A glycine, the one residue without a side chain, sits in a surface helix of the target, a bacterial NUDIX hydrolase. Around it lie nonpolar and basic side chains, which a helical minibinder of 79 residues is modeled to meet.

Target: MRGRVKRPVSDQPLPSTAKLVFRGKLFDVYQWAQGLFDGTTVVFEKLKRPDTVVIIPITTDGRVVLVQQRQPGKKAYIGVASGRLEEGETPQEAATREVIEETGYKPSKLSLWDSFQPVSKIEYAVFIFIAKNCRKISSPKPEAGEQIKIKLVSIEQFLGLVYRGFVSDELRLKLIEETVSLIPCRRKVLLLKKKFLN

Starting binder: RRRRRDDDDDDEEDEDFERKLELIDQIIEIQIEIQEVKYKIRKLSDSNSRSSRKAIKRLIKKLKSLKRERKELLKKLDQ

Here is the predicted structure of the unmutated complex.
Amino acid sequence: MRGRVKRPVSDQPLPSTAKLVFRGKLFDVYQWAQGLFDGTTVVFEKLKRPDTVVIIPITTDGRVVLVQQRQPGKKAYIGVASGRLEEGETPQEAATREVIEETGYKPSKLSLWDSFQPVSKIEYAVFIFIAKNCRKISSPKPEAGEQIKIKLVSIEQFLGLVYRGFVSDELRLKLIEETVSLIPCRRKVLLLKKKFLN
Amino acid sequence: RRRRRDDDDDDEEDEDFERKLELIDQIIEIQIEIQEVKYKIRKLSDSNSRSSRKAIKRLIKKLKSLKRERKELLKKLDQ
Repeated sequence: MRGRVKRPVSDQPLPSTAKLVFRGKLFDVYQWAQGLFDGTTVVFEKLKRPDTVVIIPITTDGRVVLVQQRQPGKKAYIGVASGRLEEGETPQEAATREVIEETGYKPSKLSLWDSFQPVSKIEYAVFIFIAKNCRKISSPKPEAGEQIKIKLVSIEQFLGLVYRGFVSDELRLKLIEETVSLIPCRRKVLLLKKKFLN
Repeated sequence: RRRRRDDDDDDEEDEDFERKLELIDQIIEIQIEIQEVKYKIRKLSDSNSRSSRKAIKRLIKKLKSLKRERKELLKKLDQ
């Protein structure tokens, strides 16, 4: 159980009868015949894509590692390390790889914060990790056509950026859910800091 | 020339990011003040004395002012 991450179940799982009808660059399309409550049968359809990791890297001195990315012809954006699982990777392996590749920081411990499937019509899971006691071991390794700059911020600054929608929609939704607030109270900030640091 | 153009974009983005962080820090400070005022109001509400009601009225006015200031900072942050 420890060290293994259970994959979350979809609200609408692909049935065993589903057939791949189109293989796309990112999305595969599945279809199946579905019996309805009125006794009729129709074709249901669902997309499938690789699972994703989203990682909040915390340095040994308690700061959050953010990534500022730029592509030619686009505005730079601020985010956290994230990426798709590769063939045969566990979520933990993907999380460690992505943090190192995108930030140059190596975690000493990964803690799963949440996992879920965000869209019932798209078969993929998101795993949110807190990467603890991260130490810089290399420079970031941007993909071709990217520029990467590392920004270190306090946990409070990070929470502010996330709540205002500057970092990640997935993390914003998670934080709103955890705090039932668009601006968390001091007590909830302290509880989140305890989770990030410990 | 191309390098110079890239450097200009980096400087502007760095300045914008630092502006956001400064605004966030100010919003955090106001949120602390708001929580302190709310706590004082709750503590005084256990008493029904004339001085407690007068103090609560002043604190509610301060709370409204702080919430207005926070709203203005949030607007600046979104720009």

All structures and effects on binding here are computed estimates, untested by experiment. Edited residues belong to the binder and their contact partners to the target, as does any residue numbered above 79. Each variant derives from the parent, the best design so far, and its edits carry forward only if it replaces that parent.

## Variant 1: position 25

The edit is asparagine in place of Asp25, which hydrogen-bonds to Gln157. Predicted affinity comes out behind the parent's. No reliable binding arrangement emerges, so the charge may matter, although contacts cannot show why.

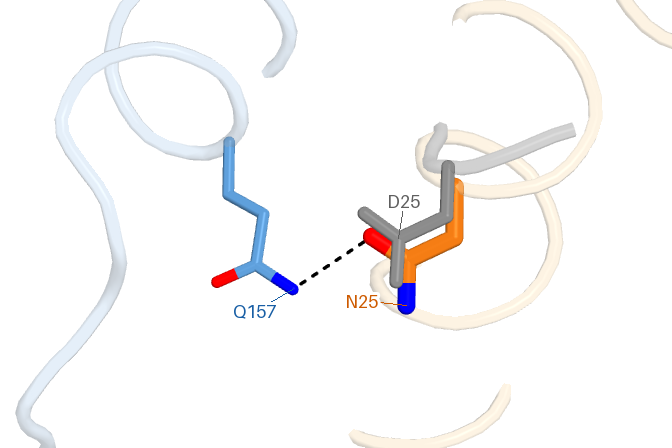
Asparagine (orange) in place of Asp25 (gray), with target Gln157 (blue). These views use one predicted model apiece and draw its polar contacts as dashes; the discussion ignores those that don't recur across predictions.

## Variant 2: position 9

Leucine stands in place of Asp9, a salt-bridge partner of target Arg70. Computationally, this binder binds comparably to the parent, which is retained. Leucine only grazes the arginine, suggesting that this bridge is dispensable.

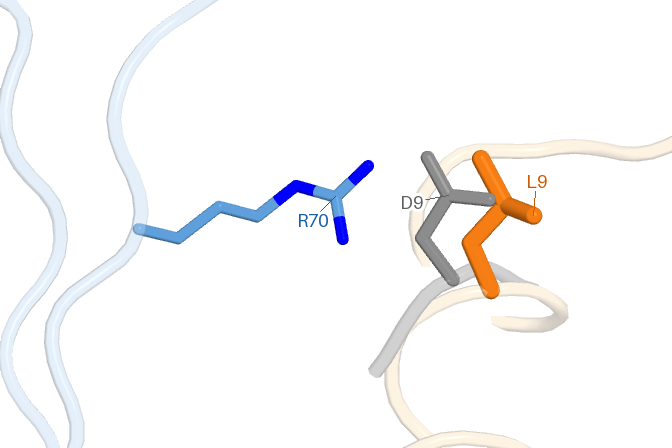
Leucine in place of Asp9, with target Arg70.

## Variant 3: positions 13 and 28

Alanine goes in place of Glu13, which pairs with target Arg70, and phenylalanine in place of Ile28, which rests on Glu156. The modeled interaction is reinforced, giving a new parent. Alanine forfeits the salt bridge, while Phe28 reaches Pro184 and Val189 as well as Glu156. The added nonpolar contact may outweigh the loss, though neither edit is isolated.

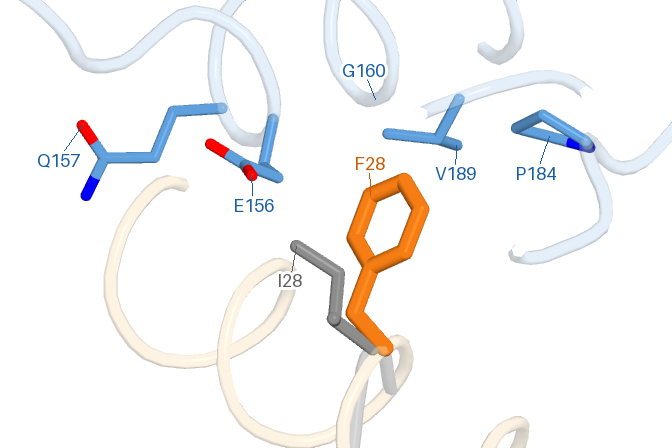
Phenylalanine in place of Ile28, with target Glu156, Pro184 and Val189.

## Variant 4: positions 9 and 20

This variant has asparagine in place of Asp9, paired with target Arg70, and histidine in place of Lys20, which lies against Phe166. Its predicted affinity falls far behind, and its placement is uncertain. Since position 9 tolerates leucine, histidine is the likelier cause.

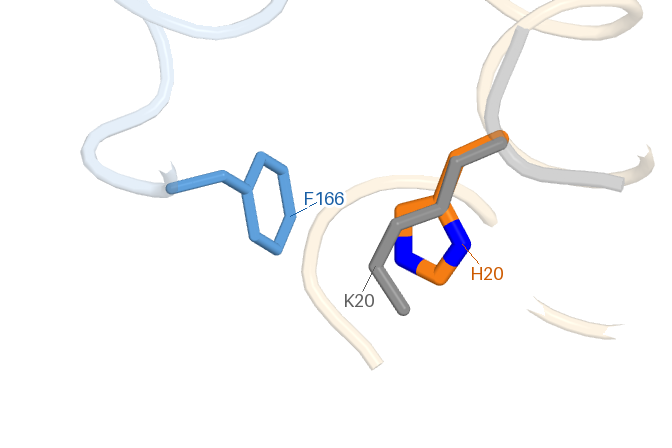
Histidine in place of Lys20, with target Phe166.

## Variant 5: positions 6, 7 and 13

The edits are alanine in place of Asp6, lysine in place of Asp7 and aspartate in place of Ala13, all residues with little or no target contact. Computed binding compares favorably, and this becomes the parent. Asp13 forms a salt bridge to target Arg70 as binder Asp10 loses its own, and the other new residues make no lasting contact. This exchange does not clearly explain the gain.

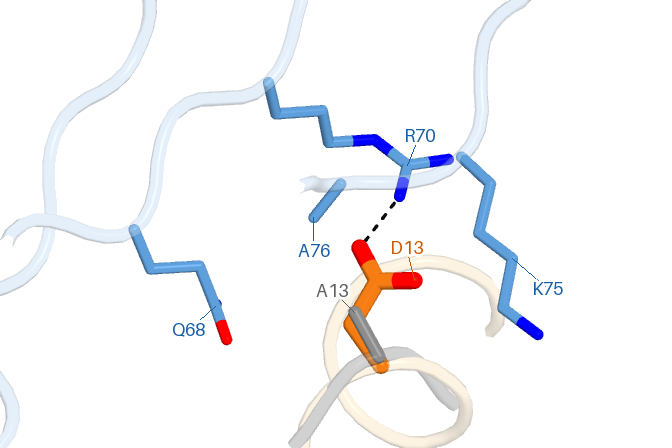
Aspartate in place of Ala13, with target Arg70 and Ala76.

## Variant 6: positions 27, 32, 36 and 74

Tryptophan goes in place of Ile27 and leucine in place of Ile32, isoleucines that skim Ile183 and Arg186 respectively. With them come aspartate in place of the unengaged Glu36 and glutamate in place of Leu74, which touches Arg164 and Ile183. Together they reinforce the predicted interaction and carry forward.

Trp27 covers Gly160, Tyr163 and Arg164, and Leu32 meets Cys185 and Arg186. Asp36 and Glu74 form salt bridges to Arg186 and Arg164 respectively. The glycine plausibly leaves room for a broad ring while the acids complement the arginines.

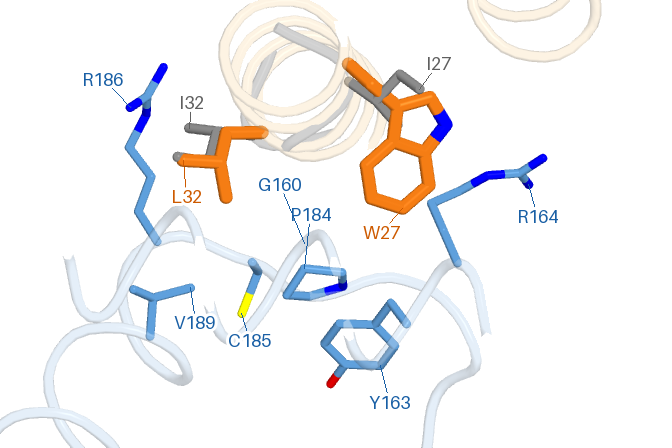
Leucine in place of Ile32 and tryptophan in place of Ile27, with target Gly160, Tyr163, Arg164 and Arg186, the old binder overlaid on the new pose.

## Variant 7: positions 13, 24 and 27

Threonine stands in place of Asp13, the partner of target Arg70, with valine in place of Ile24 and proline in place of Trp27, both over Gly160. Predicted affinity comes out far behind. Thr13 trades the salt bridge for contacts with target Gln68 and Lys149, Val24 loses Gln157, and Pro27 disengages. Proline may also disturb the binder's helix.

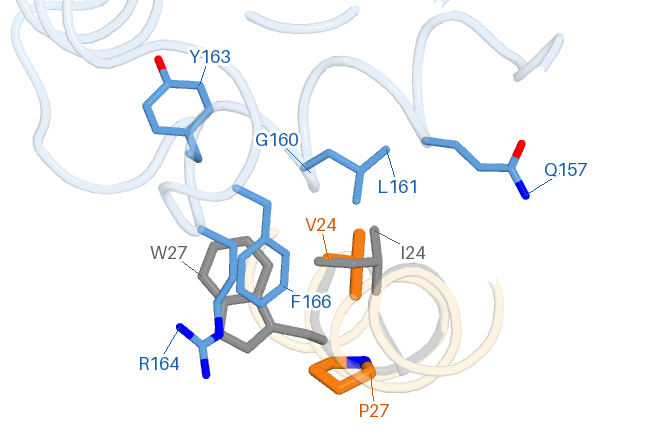
Valine in place of Ile24 and proline in place of Trp27, with target Gly160, Leu161 and Tyr163.

## Variant 8: position 27

The sole edit is leucine in place of Trp27, which spans Gly160, Tyr163 and Arg164. Computationally, this binder binds less favorably than the parent. Leucine keeps only Arg164, and binder Asp78 loses its bridge to that residue. Leucine appears too small for this surface.

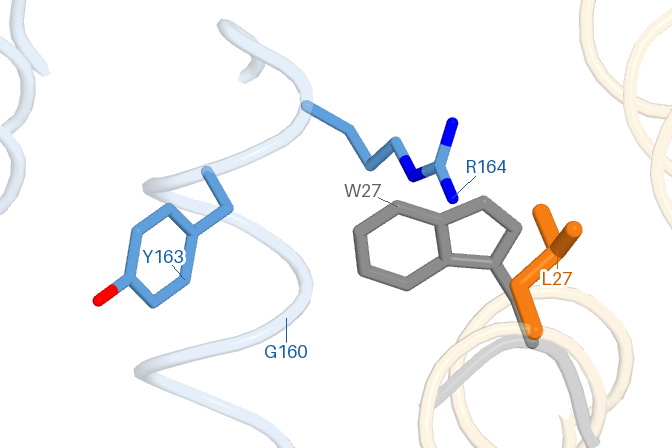
Leucine in place of Trp27, with target Gly160, Tyr163 and Arg164.

## Variant 9: positions 6, 13 and 29

Aspartate goes in place of Ala6, glutamate in place of Asp13 and arginine in place of Glu29. Of the old residues, only Asp13 has a firm partner, target Arg70. The modeled interaction is undermined. Glu13 bridges both target Arg70 and Lys149, but Asp6 and Arg29 hold nothing and Trp27 leaves Gly160. An extra salt bridge evidently guarantees no gain.

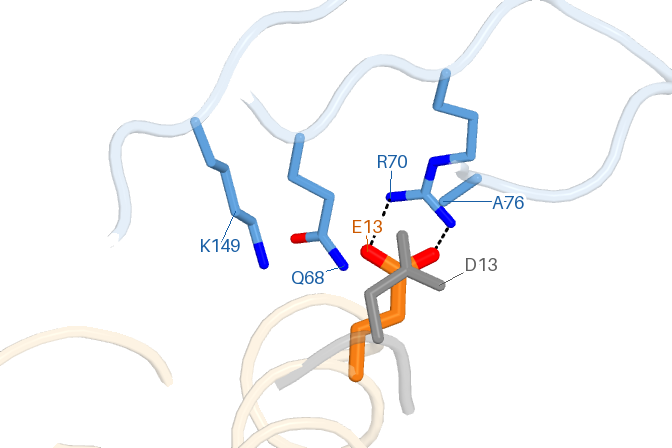
Glutamate in place of Asp13, with target Arg70 and Lys149.

## Variant 10: positions 20, 27, 31 and 36

Aspartate stands in place of both Lys20, which touches Leu161 and Phe166, and Trp27, which covers Gly160. Valine stands in place of both Gln31, against Ile183, and Asp36, paired with Arg186. Predicted affinity drops far behind. The binder shifts, and although Asp27 pairs with Arg164 and Val31 meets Tyr163, Asp20 disengages and the Arg186 bridge disappears. A new ion pair probably cannot repay so much lost contact.

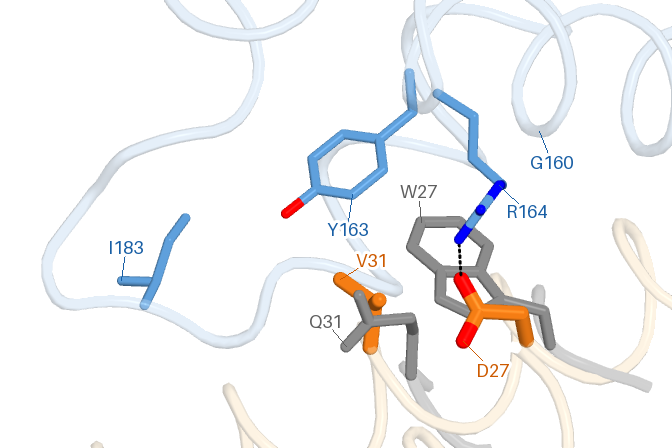
Aspartate in place of Trp27 and valine in place of Gln31, with target Tyr163, Arg164 and Ile183.

## Variant 11: positions 17, 24, 35 and 70

Tyrosine goes in place of Phe17, which rests on target Ile78, Lys151 and Val153, and leucine in place of Ile24, seated on Gly160 and Leu161. Arginine in place of Gln35 and phenylalanine in place of binder Arg70 alter two neighbors of Ile183. Computed binding is far less favorable, with no dependable geometry. Positions 17 and 24 may be sensitive to shape, but the cause is unresolved.

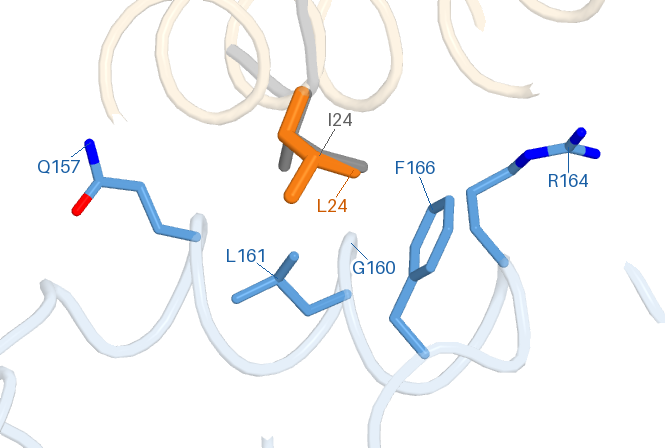
Leucine in place of Ile24, overlaid on the parent's pose, with target Gly160, Leu161 and Phe166.

## Variant 12: positions 10, 21, 25 and 35

This variant has valine in place of Asp10, the partner of Lys149, and histidine in place of both Leu21 and Asp25, which meet Gln157. It also has phenylalanine in place of Gln35, which touches Ile183 and Cys185. The predicted interaction is severely undermined, and the binder cannot be placed reliably. Losing two engaged acids and crowding Gln157 could both contribute.

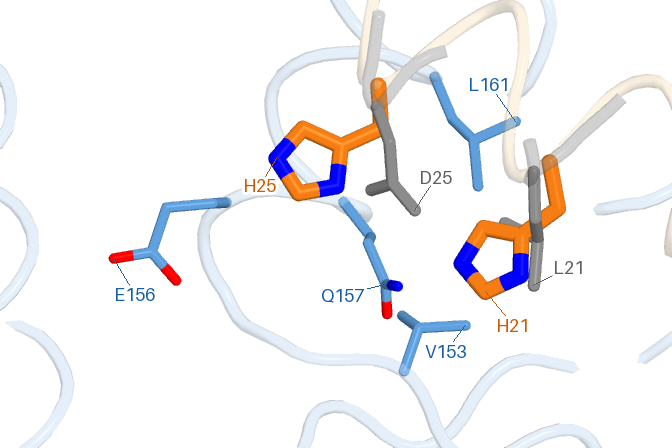
Histidines in place of Leu21 and Asp25, with target Val153 and Gln157.

## Variant 13: positions 21, 24, 77 and 78

Alanine goes in place of Leu21, which touches Val153, and phenylalanine in place of Ile24, over Gly160. Methionine in place of Leu77 and glutamate in place of Asp78 change two partners of Arg164. Predicted affinity comes out far behind, without a trustworthy model of the complex. A cavity at 21 beside excess bulk at 24 is one possible reason.

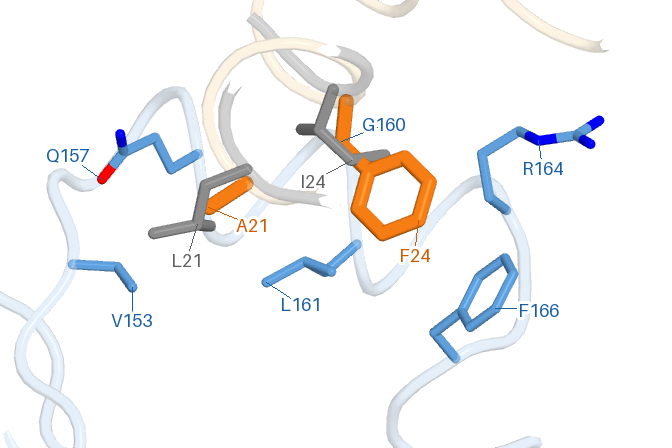
Phenylalanine in place of Ile24 and alanine in place of Leu21, with target Val153, Gly160 and Leu161.

## Variant 14: position 31

Serine stands in place of Gln31, which lies against Ile183. Computationally, this binder binds more favorably and becomes the parent. Ser31 and Leu32 now touch Pro184, and Trp27 gains Ile183 and Pro184. The smaller side chain probably lets this target loop settle closer.

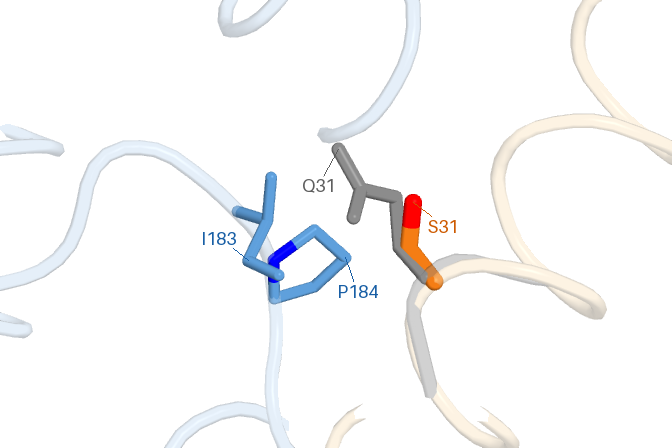
Serine in place of Gln31, with target Ile183 and Pro184.

## Variant 15: positions 10, 30 and 31

The edits are glutamate in place of Asp10, paired with Lys149, valine in place of the unengaged Ile30, and phenylalanine in place of Ser31, against Pro184. The predicted strength of the interaction is essentially undisturbed, and the parent stays. Glu10 keeps the bridge, and Phe31 meets Tyr163 and Cys185, perhaps offsetting the loop contacts that Trp27 and Phe28 lose.

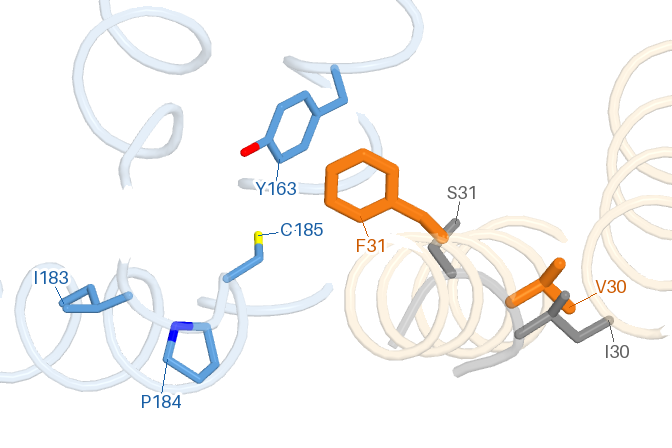
Phenylalanine in place of Ser31 and valine in place of Ile30, with target Tyr163, Pro184 and Cys185.

## Variant 16: positions 10, 13, 25 and 74

Glutamate goes in place of Asp10 and Asp25, the respective partners of Lys149 and Gln157. Isoleucine goes in place of Asp13 and glutamine in place of Glu74, acids paired with target Arg70 and Arg164. Predicted affinity falls far behind. The new glutamates keep their partners, but positions 13 and 74 lose their bridges and Trp27 leaves Gly160 and Pro184. These losses probably act together.

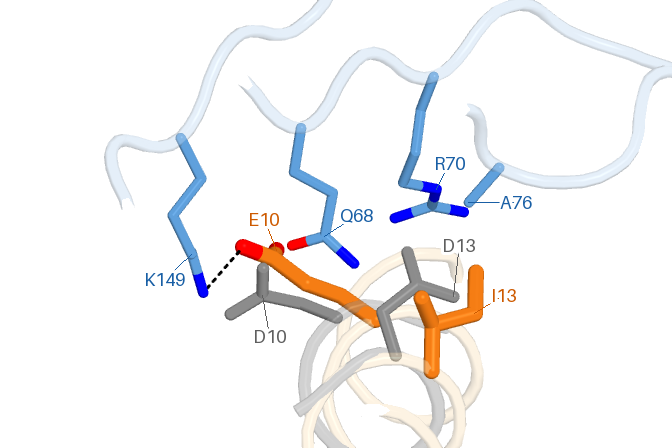
Isoleucine in place of Asp13 and glutamate in place of Asp10, with target Arg70, Ala76 and Lys149.

## Variant 17: position 27

Phenylalanine stands in place of Trp27, which touches Gly160, Tyr163, Arg164, Ile183 and Pro184. Computed binding is far less favorable. Phe27 retains only Arg164, and Ser31, Leu32 and Gln35 lose loop contacts. Aromatic character alone seems insufficient, since the smaller ring does not span the target's helix and loop.

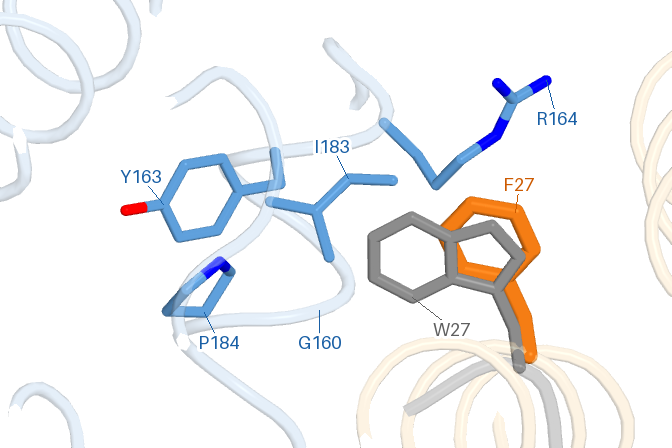
Phenylalanine in place of Trp27, with target Gly160, Tyr163, Arg164, Ile183 and Pro184.

## Variant 18: positions 17, 21, 28 and 32

Methionine in place of Phe17 and valine in place of Leu21 change two residues on Val153. Lysine in place of Phe28 and methionine in place of Leu32 change two on Pro184. The modeled interaction is greatly undermined, leaving no credible arrangement. A charge in the largely nonpolar seat of Phe28 may be costly, though no edit is isolated.

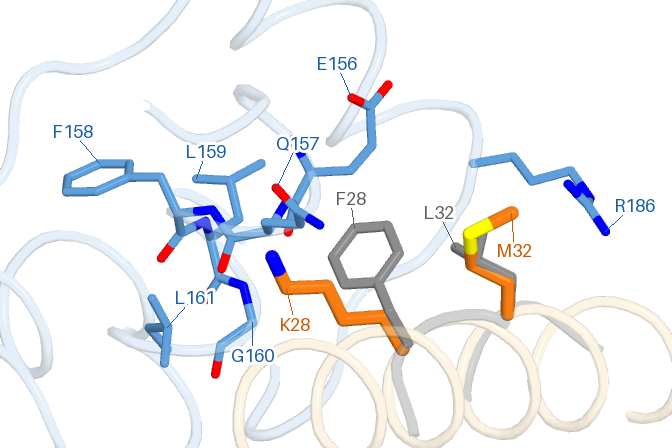
Lysine in place of Phe28 and methionine in place of Leu32, overlaid on the parent's pose, with target Glu156, Leu159 and Arg186.

## What the target favors

The best design is variant 14, predicted to bind far better than the start: RRRRRAKDDDDEDDEDFERKLELIDQWFEISLEIQDVKYKIRKLSDSNSRSSRKAIKRLIKKLKSLKRERKELEKKLDQ

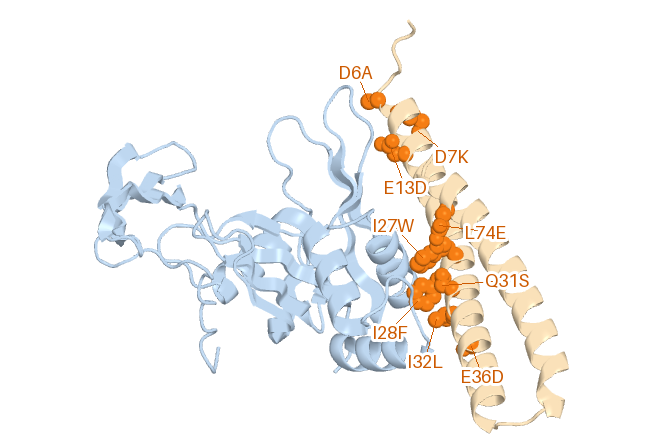
The final complex, with the target pale blue, the binder pale orange and side chains that differ from the start as orange spheres.

The predictions favor a nonpolar stripe along the binder's first helix: Phe17 and Leu21 against target Val153, Ile24, Trp27 and Phe28 around Gly160, and Leu32 on the loop bearing Pro184. Single edits best support tryptophan at 27, serine over glutamine at 31, and aspartate over asparagine at 25, facing Gln157.

Around this stripe, the models favor acids facing basic target residues: Asp10 and Asp14 at Lys149, Asp13 at Arg70, Asp36 at Arg186, and Glu74 and Asp78 at Arg164. They argue against smaller side chains at 27. Less certainly, because the edits come in groups, they also argue against replacing Lys20, reshaping positions 17, 21 and 24, placing a charge at 28, or neutralizing 13 and 74 together.